# Reading a nanobody's interface with a copper chaperone

The starting design is a nanobody modelled against the strands and an adjoining helix of its target, a copper chaperone from Alcaligenaceae.

Target sequence (possibly one domain of the protein): MKFNVTDMTCGHCVKSITEAIHAVAPDALVLCDLSTKLVQVDGEYLPQDIENAIKDAGFHSQAS

Starting nanobody: EVQLVESGGGLVQPGGSLRLSCAASGFTFSKYYMGWFRQAPGQEREFVAWINSKGGRTYYSDSAKGRFTISRDNAKNTVYLQMNSLKPEDTGVYFCAKLSLTFTVQDPDASWGQGTQVTVSS

Predicted starting complex, target first:
Amino acid sequence: MKFNVTDMTCGHCVKSITEAIHAVAPDALVLCDLSTKLVQVDGEYLPQDIENAIKDAGFHSQAS
Amino acid sequence: EVQLVESGGGLVQPGGSLRLSCAASGFTFSKYYMGWFRQAPGQEREFVAWINSKGGRTYYSDSAKGRFTISRDNAKNTVYLQMNSLKPEDTGVYFCAKLSLTFTVQDPDASWGQGTQVTVSS
Repeated sequence: MKFNVTDMTCGHCVKSITEAIHAVAPDALVLCDLSTKLVQVDGEYLPQDIENAIKDAGFHSQAS
Repeated sequence: EVQLVESGGGLVQPGGSLRLSCAASGFTFSKYYMGWFRQAPGQEREFVAWINSKGGRTYYSDSAKGRFTISRDNAKNTVYLQMNSLKPEDTGVYFCAKLSLTFTVQDPDASWGQGTQVTVSS
């Protein structure tokens, strides 16, 4: 699953997003790219739960 | 200490094929996702593909999908990238990476090898 997080602008943002995802999906792969603003997540989790975790951390997210 | 050694690059004509290899050491290879990334001159390093630890799940960038195949051999501690239907825009240095559960392309602490050059030109 892939999320477009346009306000992910720095390493601190990546840390916050990744920690929020791992709180609901502790064994998921989380791959972040600051240049494309894409967050890739792999695991047996619902995309809604991952997107909600990103939004609850204070970031804008659109599933791609 | 993590060591990643890419090989198999070269000069090919458009439409050609190459098979890249990445020999891994210094970690339990079978426990980690592995990925391929590439970097053209003057460009940022970009994602190409990843494969999960057992090899059963893969994911590709839009530019790689349908043309490239990532695979792994856990007995040989090696990850591969089969590249078919190569185009000039595929030119660049290709790097493999060990993907921990948290991976950021721009992480200054990420371990990258020297890479292997792929040049697609007529």

Numbering is sequential along each chain and follows no antibody scheme. The binder's CDR3 loop lies along a target strand, forming backbone hydrogen bonds with the target's Val30 and Cys32. Nearby, the binder's Tyr33, Trp50 and Arg57 gather around target Asp42.

Every structure and outcome here reflects how a structure prediction model sees the interface, and none is a laboratory measurement. Each trial alters the reference, the best design so far, which changes only when a variant outranks it.

## Trial 1

Binder Tyr33, in CDR1, rests against target Leu29 and Asp42 and hydrogen-bonds to the latter. What does histidine in place of Tyr33 do?

Prediction: Computed binding goes down sharply, and no reliable pose emerges. The shorter histidine may be unable to reach both target residues.

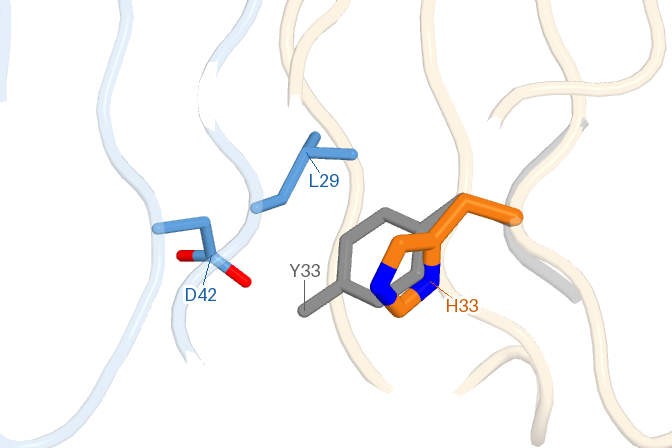
Histidine in place of Tyr33, overlaid on the reference pose, with the old side chain gray, the new one orange, and target Leu29 and Asp42 blue. Dashes in these pictures mark polar contacts in a single prediction; a bond that most other predictions lack is treated as absent in the text.

## Trial 2

Binder Arg57, in CDR2, forms a salt bridge with target Asp42. Gln106, in CDR3, touches target Asp33 and Leu34, hydrogen-bonding to the former and to the latter's backbone. How does tryptophan in place of Arg57 fare, together with methionine in place of Gln106?

Prediction: The variant is far inferior by the score and cannot be placed with confidence. Lost polar bonds are a plausible cause, though either substitution could be responsible.

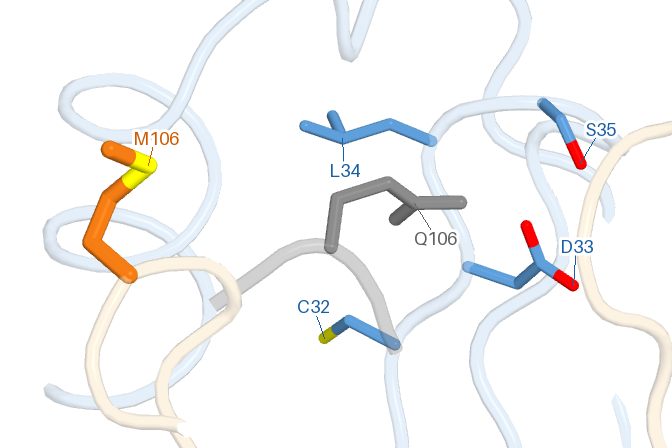
Methionine in place of Gln106, overlaid on the reference pose, with target Cys32, Asp33, Leu34 and Ser35.

## Trial 3

What follows from phenylalanine in place of binder Arg57, the charged partner of target Asp42?

Prediction: This is expected to reduce affinity greatly. The pose becomes uncertain, probably because a neutral ring cannot form the salt bridge.

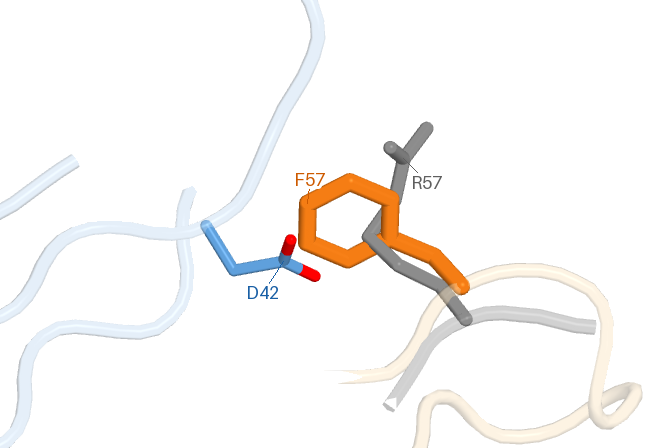
Phenylalanine in place of Arg57, with target Asp42.

## Trial 4

In CDR3, Leu101 touches target Asp27 and shares a backbone hydrogen bond with target Val30, while Thr104 meets target Val14 and Cys32. What happens with isoleucine in place of both Leu101 and Thr104?

Prediction: The pair is computed to be unfavorable. Ile101 keeps the backbone bond but trades target Asp27 for His22, and Ile104 retains only target Val14. Binder Phe37 gains contact with target Leu31. Isoleucine's branching near the backbone may fit poorly at one or both positions.

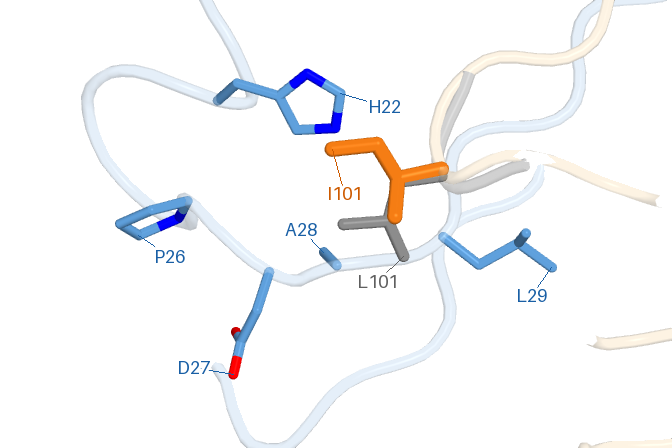
Isoleucine in place of Leu101, with target His22 and Pro26 through Leu29.

## Trial 5

Binder Gln106 hydrogen-bonds to target Asp33 and the backbone of target Leu34. How does leucine in place of Gln106 compare?

Prediction: The variant is expected to be a much weaker binder, and its placement is unresolved. Leucine's side chain cannot form hydrogen bonds, which suggests that glutamine's amide helps secure this end of CDR3.

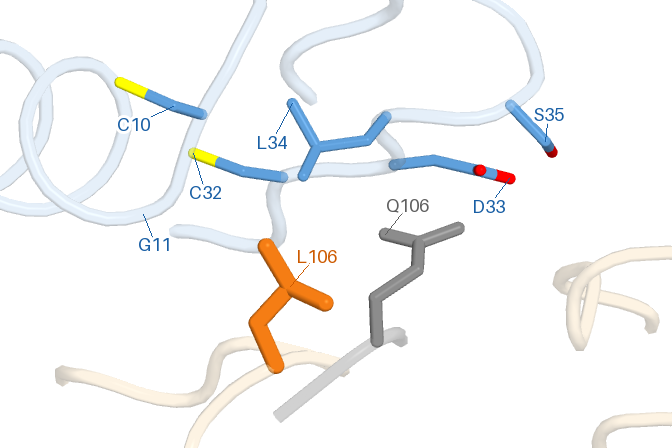
Leucine in place of Gln106, with target Cys10, Gly11 and Cys32 through Ser35.

## Trial 6

The binder holds target Asp42 through a hydrogen bond from Tyr33 and a salt bridge from Arg57. What comes of arginine in place of Tyr33 and tyrosine in place of Arg57?

Prediction: Computed binding goes down steeply, leaving no trustworthy pose. The same chemical groups are present after the swap, so their arrangement probably matters.

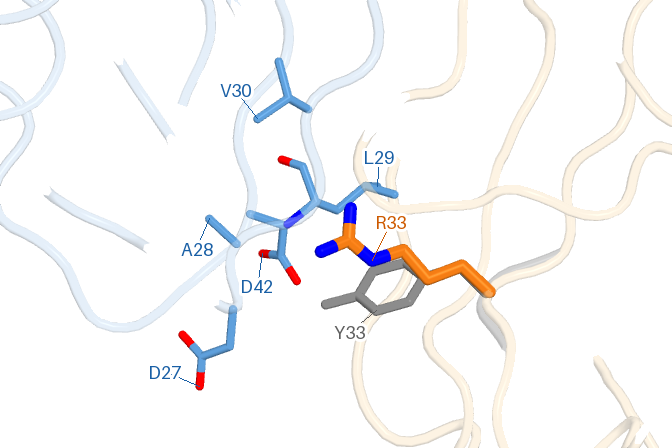
Arginine in place of Tyr33, overlaid on the reference pose, with target Asp27 through Val30 and Asp42.

## Trial 7

Binder Tyr33 contacts target Leu29 and Asp42, and Thr102 in CDR3 touches Thr18 on the target's helix. What is the effect of phenylalanine in place of Tyr33, with asparagine in place of Thr102?

Prediction: The combination is computed to be strongly unfavorable. Both new residues keep the old packing partners, but Phe33 lacks the hydroxyl that bonded to target Asp42. That loss may explain the result, although Asn102 could also contribute.

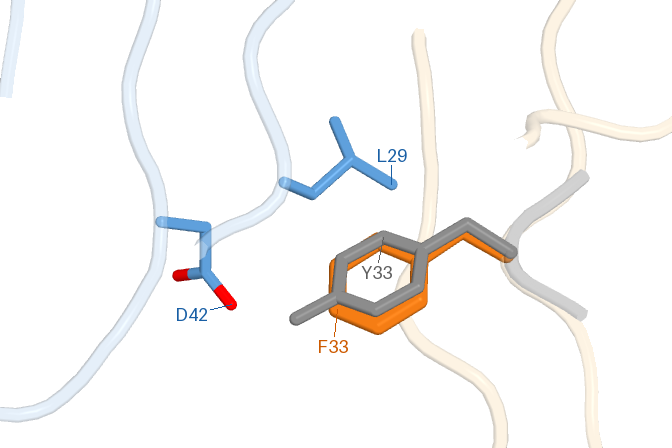
Phenylalanine in place of Tyr33, with target Leu29 and Asp42.

## Trial 8

In CDR3, Leu99 grazes target Leu29 and Leu31. Binder Phe103 lies against target Leu31 and makes backbone bonds to target Val30 and Cys32. How do valine in place of Leu99 and leucine in place of Phe103 perform together?

Prediction: By the score, this design is far inferior. No dependable pose is found. Shrinking both side chains may leave too little hydrophobic packing around target Leu31.

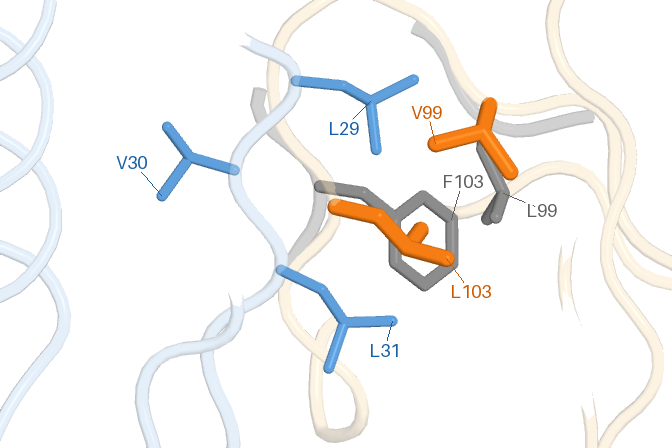
Leucine in place of Phe103 and valine in place of Leu99, with target Leu29, Val30 and Leu31.

## Trial 9

Tyr59, in CDR2, leans on target Gln40, while binder Phe103 meets target Leu31 along the paired strand. What about arginine in place of Tyr59, plus asparagine in place of Phe103?

Prediction: Together they are expected to reduce affinity substantially, and the model cannot settle on a pose. A small polar asparagine may suit target Leu31 poorly, but its effect cannot be separated from the arginine's.

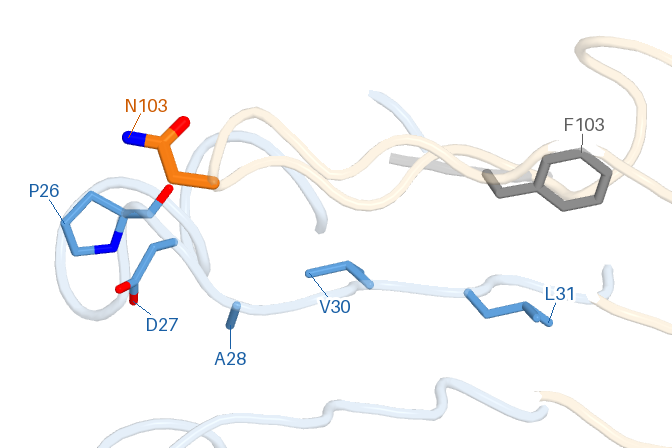
Asparagine in place of Phe103, overlaid on the reference pose, with target Pro26, Asp27, Ala28, Val30 and Leu31.

## Trial 10

Binder Thr104 sits against Val14 on the target's helix and Cys32 on its strand. What does leucine in place of Thr104 do?

Prediction: Computed binding goes up, and this variant becomes the reference. Leu104 keeps both contacts and adds target Leu34. It probably fills this hydrophobic patch better than threonine. Shape may matter too, since isoleucine, in trial 4's double substitution, reached only target Val14.

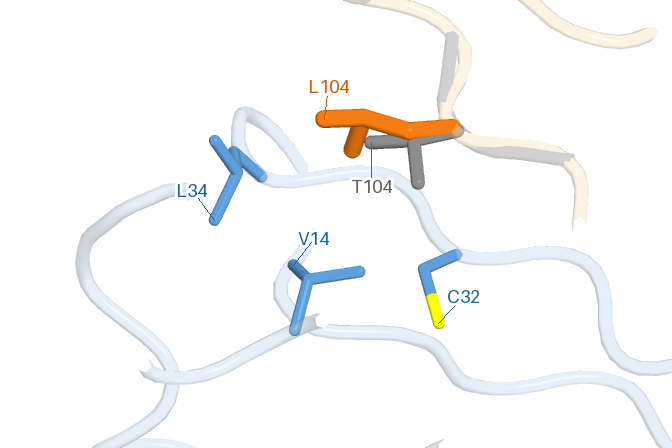
Leucine in place of Thr104, with target Val14, Cys32 and Leu34.

## Trial 11

In CDR2, Ser53 has no lasting contact with the target, and Tyr59 touches target Gln40. How does the design respond to glycine in place of Ser53 and glutamine in place of Tyr59?

Prediction: It is expected to be a stronger binder, and both substitutions are carried forward. Gly53 also lacks a steady contact, but Gln59 meets target Lys2, which gains a hydrogen bond to the backbone of binder Tyr60. This new attachment may be the reason, though glycine could also help by relaxing the loop.

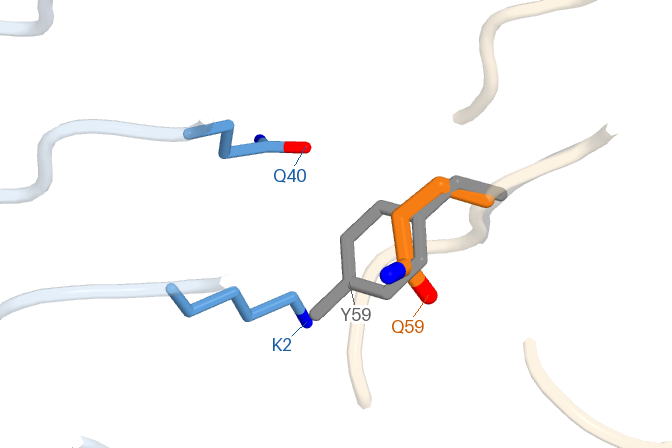
Glutamine in place of Tyr59, with target Lys2 and Gln40.

## Trial 12

Binder Leu99 brushes target Leu29 and Leu31. What results from isoleucine in place of Leu99?

Prediction: The substitution is computed to be unfavorable. Ile99 sits more firmly against target Leu31, so the contacts do not explain the decline.

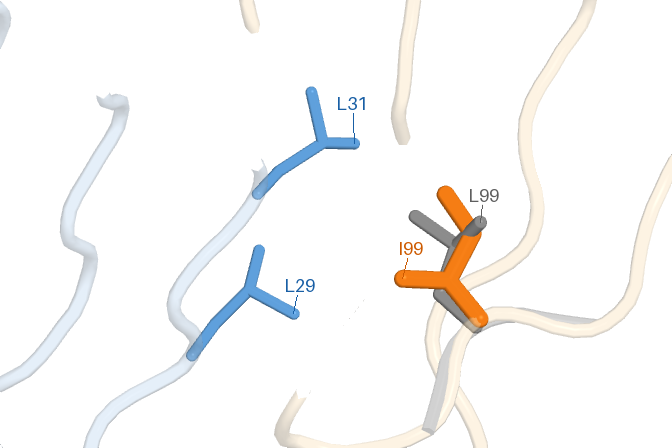
Isoleucine in place of Leu99, with target Leu29 and Leu31.

## Trial 13

In CDR3, Ser100 lightly touches target Leu29, and Pro108 has no consistent target partner. What happens with threonine in place of Ser100 and glutamate in place of Pro108?

Prediction: The variant is superior by the score and becomes the reference. Thr100 still only grazes target Leu29, and Glu108 finds no steady partner. The contacts reveal neither why the pair helps nor which substitution matters.

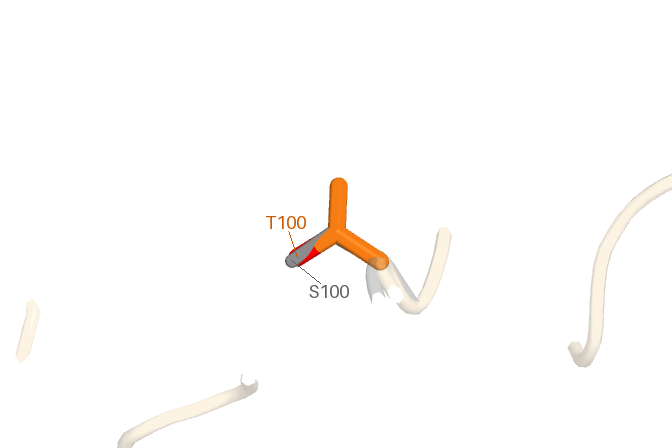
Threonine in place of Ser100, with no target residue near enough to draw.

## Trial 14

Trp50, in CDR2, presses against target Leu29 and Asp42 and hydrogen-bonds to target Gln40. How does serine in place of Trp50 fare?

Prediction: A far weaker binder is expected. Ser50 scarcely reaches target Leu29. Binder Arg57 stops packing against target Asp42, and binder Gln59 and Tyr60 lose target Lys2. New contacts link the binder's Gln59, Phe47 and Leu99 to the target's Asp42, Leu31 and Leu29, respectively. Removing the large ring probably leaves a gap that this rearrangement cannot make up for.

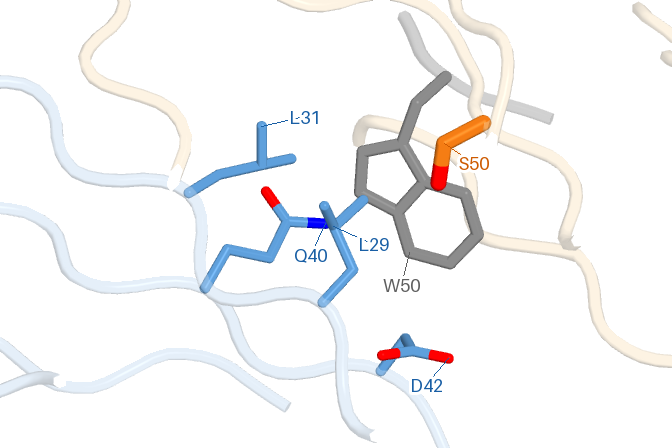
Serine in place of Trp50, with target Leu29, Leu31, Gln40 and Asp42.

## Trial 15

Binder Tyr33 touches target Leu29 and bonds to target Asp42. Val105, in CDR3, contacts target Asp33 and shares a backbone bond with target Cys32. What follows from tryptophan in place of Tyr33 and threonine in place of Val105?

Prediction: Computed binding goes down markedly, with no convincing pose. Tryptophan may be too bulky to stand in for tyrosine, or the more polar threonine may unsettle CDR3.

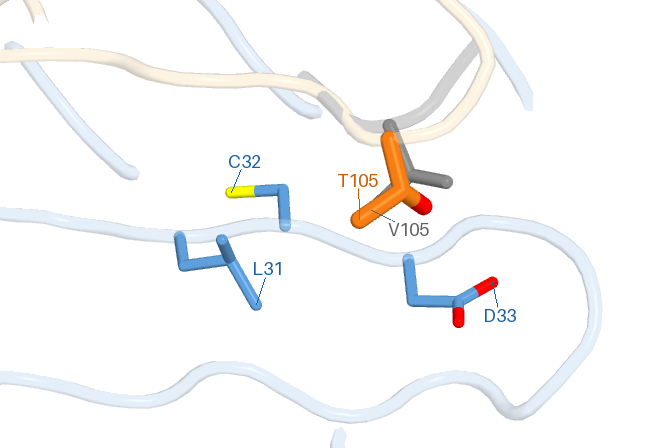
Threonine in place of Val105, with target Leu31, Cys32 and Asp33.

## Trial 16

Binder Arg57 lies against target Asp42 in a salt bridge. What does lysine in place of Arg57 do?

Prediction: It is expected to reduce affinity. Lys57 keeps both the contact and the bridge. Binder Phe47 gains contact with target Leu31 and a backbone hydrogen bond to target Asp33, and binder Leu99 settles against target Leu29. These contacts do not explain the loss, though arginine's broad guanidinium group may hold the carboxylate better.

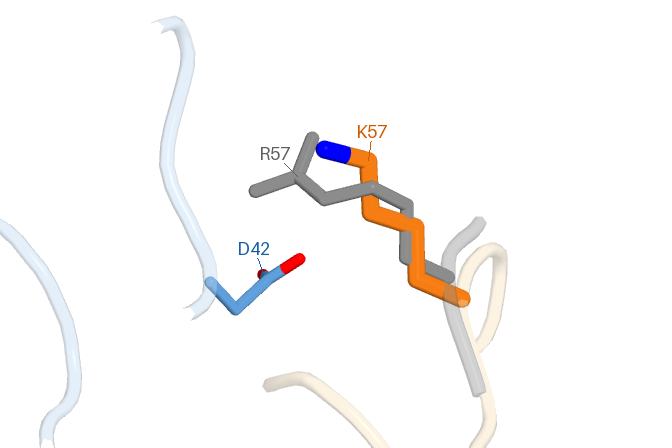
Lysine in place of Arg57, with target Asp42.

## What this target wants

The best design comes from trial 13 and is far superior to the start by the score. It carries Gly53, Gln59, Thr100, Leu104 and Glu108, and its interface is predicted with confidence.

Final nanobody: EVQLVESGGGLVQPGGSLRLSCAASGFTFSKYYMGWFRQAPGQEREFVAWINGKGGRTQYSDSAKGRFTISRDNAKNTVYLQMNSLKPEDTGVYFCAKLTLTFLVQDEDASWGQGTQVTVSS

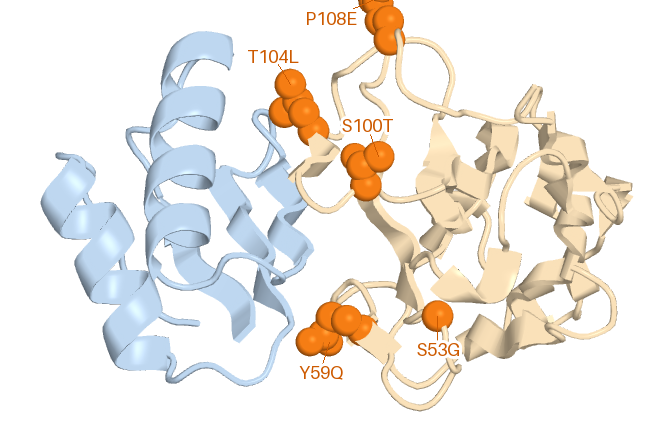
The final complex, with the target pale blue, the binder pale orange, and side chains that differ from the start as orange spheres.

The predictions favor a CDR3 whose backbone, at positions 101, 103 and 105, pairs with target Val30 and Cys32. Along it, they prefer leucine at 104 for the target's hydrophobic patch of Val14, Cys32 and Leu34, and glutamine at 106 for hydrogen bonds to target Asp33 and Leu34. Binder Phe103 seems worth keeping against target Leu31, although it is never changed alone.

Around target Leu29 and Asp42, they favor the binder's Tyr33 with its hydroxyl, the large ring of Trp50, and a positive charge at 57, with arginine ahead of lysine. Binder Gln59 may usefully extend the interface to target Lys2, although binder Lys65 brings a like charge close by. Like Gly53, Thr100 and Glu108, it is supported only as half of a pair.

The predictions discourage replacing the binder's Arg57 or Gln106 with nonpolar side chains, shrinking Trp50, or exchanging Tyr33 for another ring. Even a close relative that adds a contact, such as isoleucine in place of Leu99, can lower computed binding.